Target, a type IV Mrr restriction endonuclease domain-containing protein from Catenulispora (possibly a single domain): MSDALMWSPNNGSGSEATVVEVFSKWLAEQGWELTRLPAHGDYPDIDARHPDGRRLVVEAKGFTRDSSTDLDAGYGQLLRRMKGEPATTYALVVAGTVVRFAQRVPSEVRSALGISLYTVDFTGKVALVDGSPL

Starting binder, a nanobody numbered sequentially along its chain: EVQLVESGGGLVQAGESLRLSCAASGSIAGFEFLGWYRQPPGKQREGVAAIYGDGNIQYAESVKGRFAISKANAKNTVYLQMNSLRPEDTAVYYCKVILDFDEYWGQGTQVTVSS

The two are predicted to dock like this:
Amino acid sequence: MSDALMWSPNNGSGSEATVVEVFSKWLAEQGWELTRLPAHGDYPDIDARHPDGRRLVVEAKGFTRDSSTDLDAGYGQLLRRMKGEPATTYALVVAGTVVRFAQRVPSEVRSALGISLYTVDFTGKVALVDGSPL
Amino acid sequence: EVQLVESGGGLVQAGESLRLSCAASGSIAGFEFLGWYRQPPGKQREGVAAIYGDGNIQYAESVKGRFAISKANAKNTVYLQMNSLRPEDTAVYYCKVILDFDEYWGQGTQVTVSS
């Protein structure tokens, strides 16, 4: 039996795919246009552009048994994408159940790197933890 | 391995209160997540209230100010106090706990609120 009927799309223990889906919808509601990304290669989870000229590059992490390692890898993935492009901002969006792993990197370090931290909570609501609002 | 048993559901009139309990068969002290979900008739399961491992408490907008989640570690029990109940709160209520990265669900308890 599929767990879909017992399973909210909310991210209380949400997968990365659920985090991406929720955050993408939230971005679209804010006027961001999502870039279609290839299935293969070294691409961010979300690459979005706003009509005002801004670009947003996002790595998303959901809940897994390996969440501690996955969150550290998420920072590495963002760092590798920071190529000095103008008007580009960076975000890490995570399920609420794993935000503590993202916070092992101090907020001062995220600020110095220009990384905003977002959560998708157990009801599917997006919240800024720290950094620059969109 | 942890088993969760919900209790406290029933039939009540609009405006009344109920308290749901979720008794765990083992310690919940190291939890990553304690939460209540509900499934209204004919609808998908939705989140109601949660306590995260860092102590942060969150509620669905529809229940803020009316519902309160709490826990008693000594009793390995999670509670949901539901005040000012409305017919739209009618649902099967489920307890969820995440411990040591394993997800556990209760069997559910029916709450029915008549107008």

The site comprises target loop residues, including S13, F63, R65, G96, T97 and F122, flanked by helical V99, R100 and F101 and strand residues D121 and K125. All structures and changes in binding described here are computed, not measured. Substitutions are in the binder, and each mutant is made from the current lead, initially the starting sequence.

Mutant A50I. Predicted outcome: a large loss of affinity. A50 in CDR2 packs against target F122, whereas the mutant has no reliable binding pose. The branched side chain probably needs more room than this contact allows.

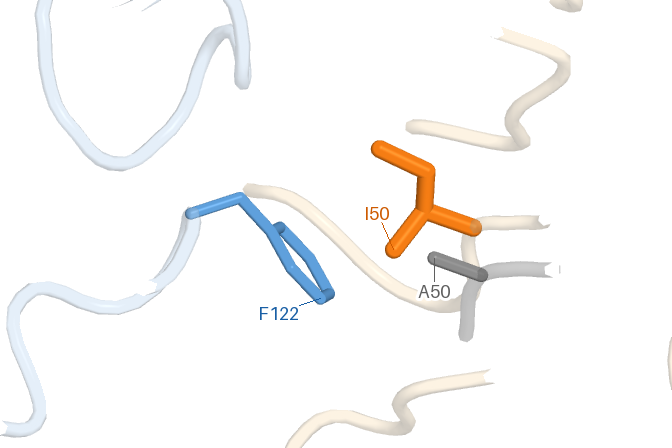
A50I beside target F122, with the old side chain gray, the new one orange and target residues blue. Dashes in these pictures mark polar contacts in a single prediction; the text counts only contacts that most of the models share.

In the Y52H mutant, the binder's modelled hold on the target is weaker. Y52 in CDR2 lies against target G96 and T97 and hydrogen-bonds to the F122 backbone. Histidine only grazes T97, suggesting that it is too short to do both jobs. A new hydrogen bond from binder Q58 to target D121 does not compensate.

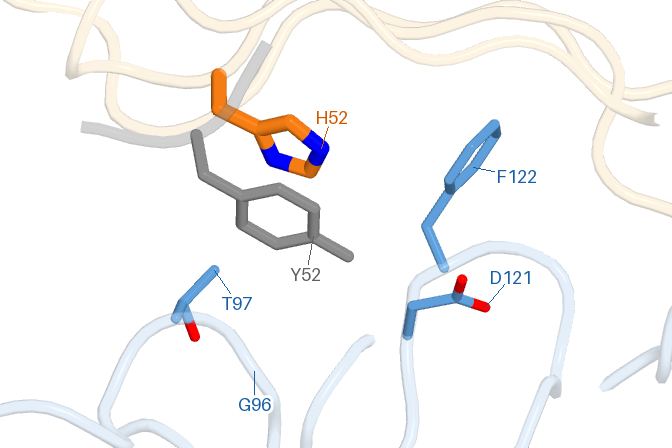
Y52H with target G96, T97, D121 and F122.

Against the current lead, F33N is predicted to lose heavily on binding. F33 in CDR1 covers target T97 and F122, and no dependable pose is found with asparagine. A small amide is presumably a poor replacement for that broad nonpolar face.

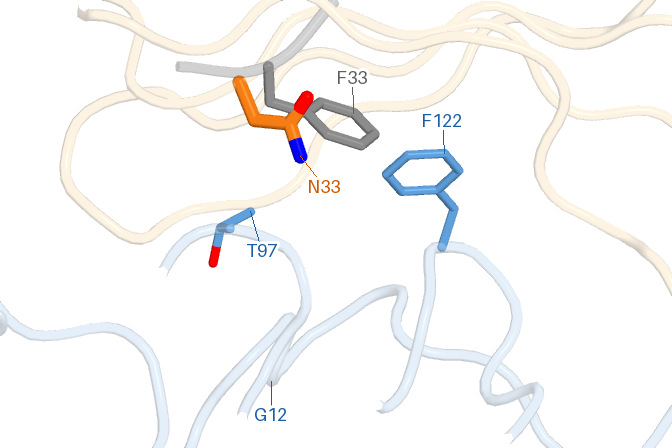
F33N with target G12, T97 and F122.

D102S is expected to leave affinity about the same. D102 in CDR3 forms a salt bridge with target R65, while serine makes no lasting contact. Binder E32 gains packing on target F63 and several other contacts lapse. The salt bridge appears dispensable, and the lead is unchanged.

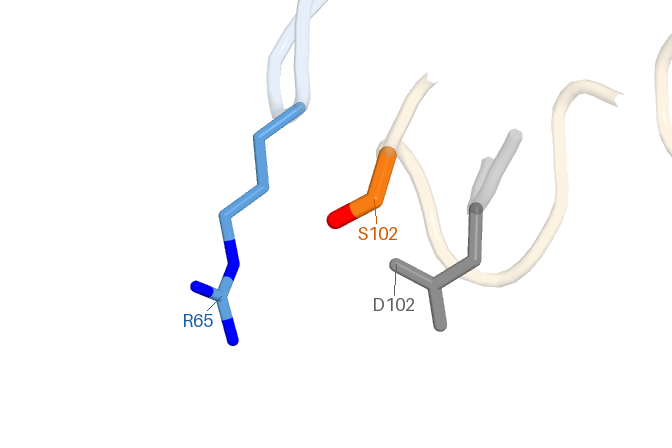
D102S with target R65.

Mutant N56R. Predicted outcome: a gain of affinity. N56 in CDR2 has no stable contact, but the longer arginine reaches the backbone of target G96. This hydrogen bond plausibly outweighs the lost packing of binder I98 on target S13. The mutant becomes the current lead.

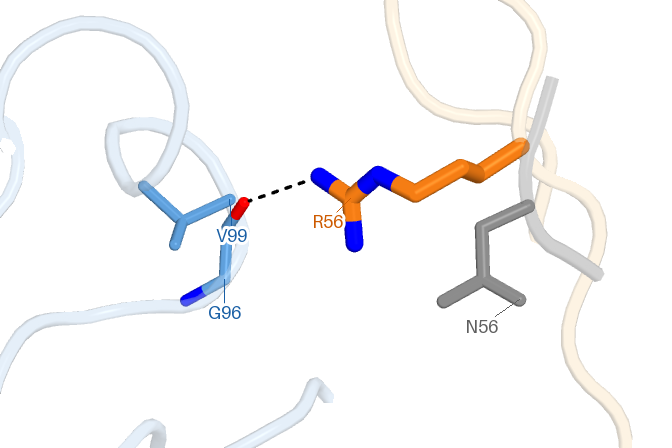
N56R with target G96 and V99.

With F31Y, E32N and Q58V together, the modelled hold is stronger. In CDR1, Y31 makes a backbone hydrogen bond to target R100 where F31 had no steady partner. N32 gives up the glutamate's packing on target F63 and only skims G96, T97, R100 and F101. In CDR2, V58 extends the glutamine's contact with target F122 to D121 and T123.

The pose also shifts. Binder Y52 gains packing on target D121 and F122, binder F33 and Y37 leave F122, Y37 meets target G12, and R56 loses its hydrogen bond. No single substitution can be credited, and all three are carried forward.

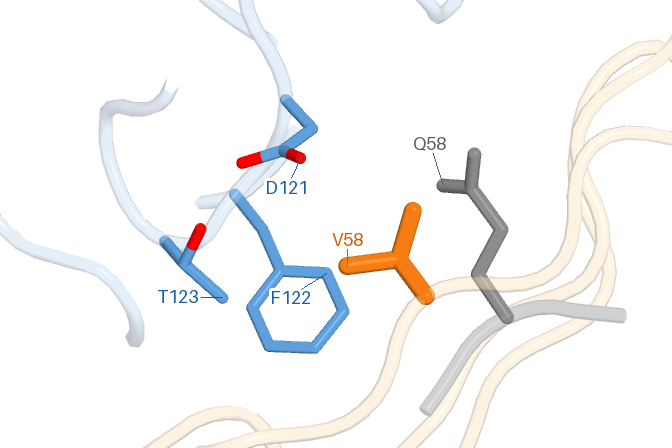
Q58V with target D121, F122 and T123.

Against the current lead, the combination of A50Y, G53A and K96R is predicted to lose by a wide margin. In the lead, A50 meets target F122, G53 in CDR2 brushes R100, and K96 in CDR3 hydrogen-bonds to S13. The mutant cannot be placed with confidence. Crowding at position 50 would agree with A50I, although the other substitutions may contribute.

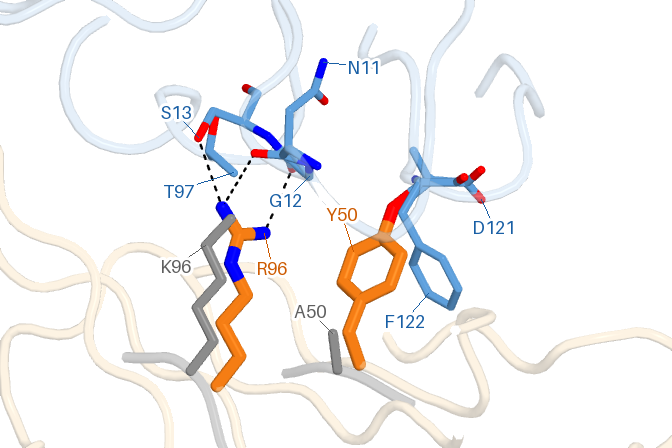
K96R and A50Y with target N11, G12, S13, T97, D121 and F122.

Y31R is expected to lower affinity sharply. The backbone hydrogen bond to target R100 disappears, leaving only a glancing contact, and smaller packing changes occur elsewhere. Repulsion between the two arginines is a likely cause.

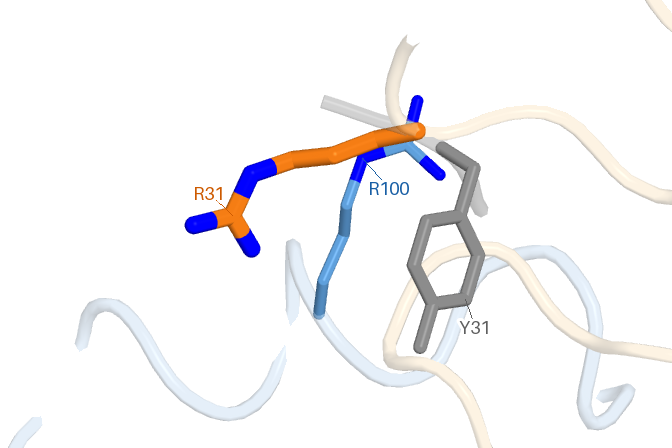
Y31R with target R100.

Mutant A50L, D54M, I98Y. Predicted outcome: a large loss of affinity. In the lead, A50 rests on target F122, D54 in CDR2 on V99, and I98 in CDR3 on F63 and T97. With all three enlarged, no credible pose emerges. Overpacking is plausible, but cannot be assigned to one position.

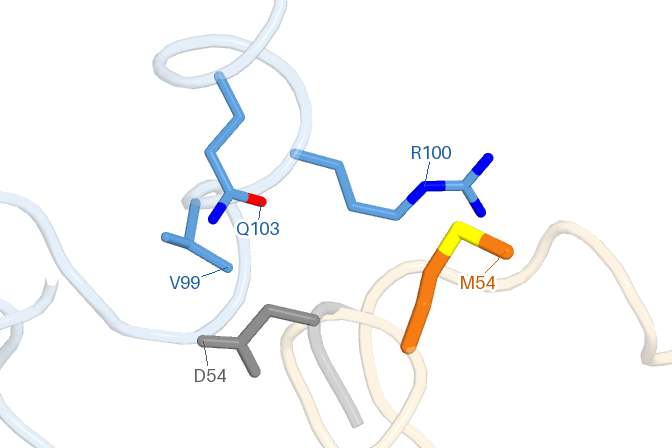
D54M with target V99, R100 and Q103, the mutant laid onto the earlier design's pose.

In the mutant combining F33I, A50L and Y52R, the modelled hold is far weaker. No reliable pose replaces the lead's contacts of F33 with target T97, A50 with F122, and Y52 with G96, T97, D121 and F122. Each position has already proved sensitive alone, so the loss may have several sources.

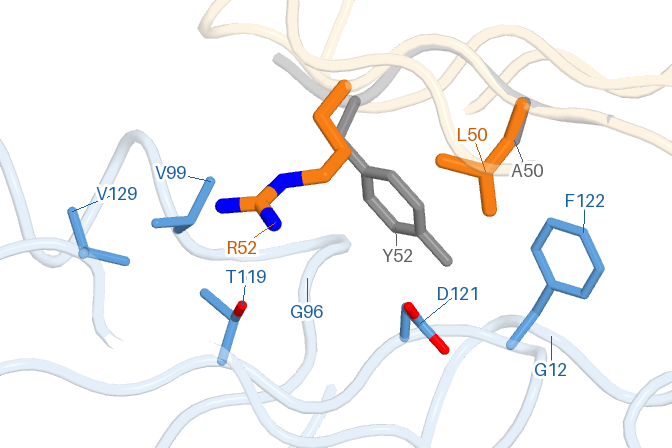
Y52R and A50L with target G12, G96, V99, T119, D121, F122 and V129, the mutant laid onto the earlier design's pose.

Against the current lead, Y31Q likely ties on predicted binding. Glutamine preserves the backbone hydrogen bond to target R100, although binder Y37 loses contact with target G12. Alongside Y31R, this suggests that the ring is unnecessary and that charge matters more. The lead keeps Y31.

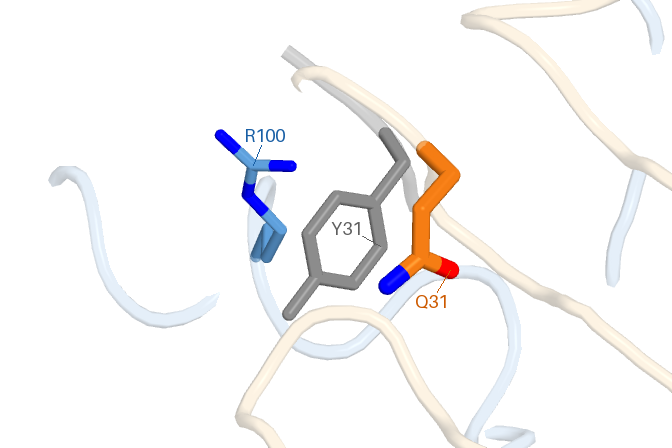
Y31Q with target R100.

E103N is expected to lower affinity. E103 in CDR3 hydrogen-bonds to target S13 and packs on F63, while asparagine scarcely reaches either. The shorter side chain, the missing charge or both may be responsible.

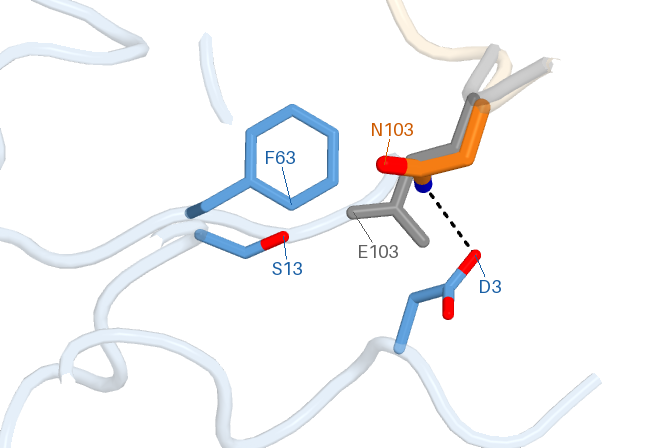
E103N with target D3, S13 and F63.

Mutant F101I. Predicted outcome: a gain of affinity. Binder F101 in CDR3 packs against target R65, S68 and F101. Isoleucine retains the R65 and F101 contacts but not S68, and binder D102 loses its salt bridge to R65. These contacts do not explain the gain, though the smaller side chain may fit more comfortably. The mutant becomes the current lead.

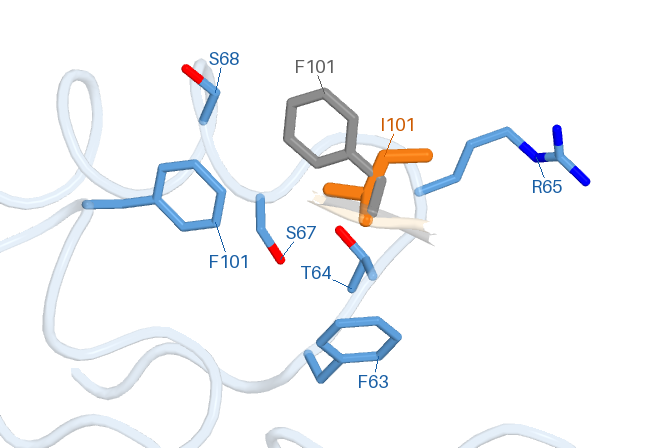
Binder F101I with target F63, T64, R65, S67, S68 and F101.

With V58P, I98L and D100A together, the modelled hold is much weaker. P58 still meets target D121 and F122, and L98 still meets F63 and T97. In CDR3, D100 grazes target F63 and F101, and alanine only F63. Binder Y52 loses its packing on target F122. Such modest changes hardly account for the loss, which may involve proline distorting the CDR2 backbone.

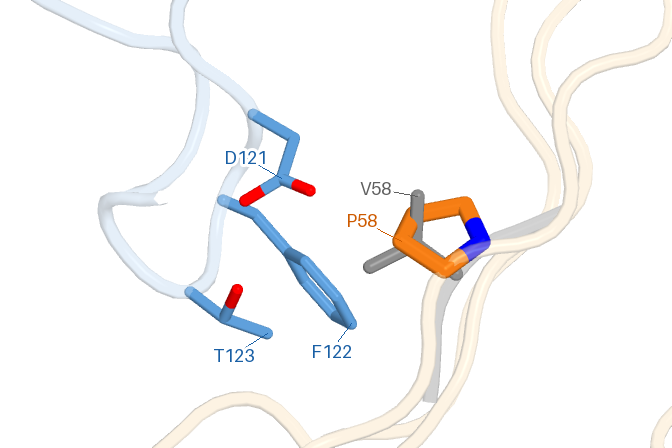
V58P with target D121, F122 and T123.

Against the current lead, I98H is predicted to lose on binding. Histidine keeps the isoleucine's contacts with target F63 and T97 and adds packing and a hydrogen bond to S13. The added contacts evidently do not suffice, perhaps because a polar ring suits this partly nonpolar surface less well.

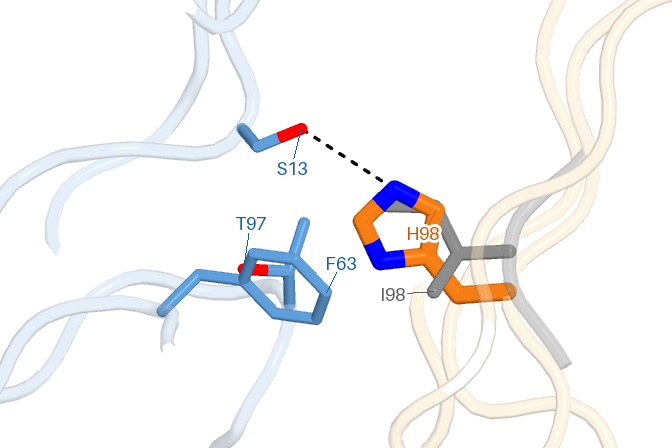
I98H with target S13, F63 and T97.

The best design carries F31Y, E32N, N56R, Q58V and F101I, and is predicted to bind far better than the starting nanobody, with a confidently modelled interface.

Final sequence: EVQLVESGGGLVQAGESLRLSCAASGSIAGYNFLGWYRQPPGKQREGVAAIYGDGRIVYAESVKGRFAISKANAKNTVYLQMNSLRPEDTAVYYCKVILDIDEYWGQGTQVTVSS

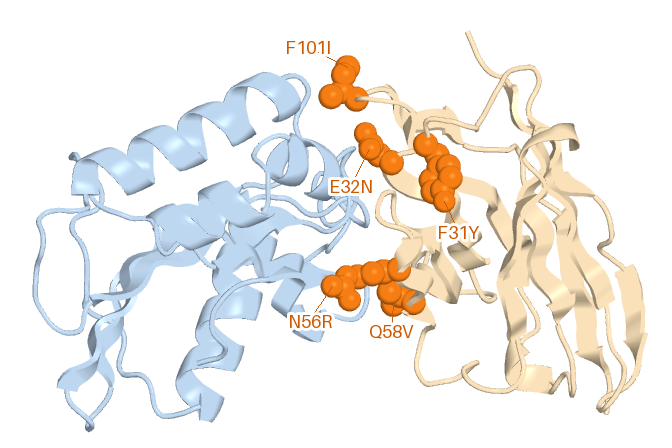
The final complex, with the target pale blue, the binder pale orange and side chains differing from the start as orange spheres.

Against this target, the predictions favor close packing around its G96, T97, D121 and F122. The binder supplies this with aromatic F33, small A50, compact V58 and Y52, which also hydrogen-bonds to the F122 backbone. Isoleucine is favored at binder 98, against target F63 and T97, and at binder 101, against target R65 and F101. Binder K96 and E103 provide long polar side chains that reach target S13.

Target R100 takes backbone hydrogen bonds from binder positions 30 and 31, with neutral tyrosine or glutamine serving at 31. Binder D54 packs on target V99 and framework E61 pairs with target K125, though neither is tested alone. Arginine at binder 56 helps when introduced, but its contact does not persist, and the D102 salt bridge appears optional. The predictions disfavor bulk at binder 50, asparagine at 33 or 103, histidine at 52 or 98, and arginine at 31 facing target R100.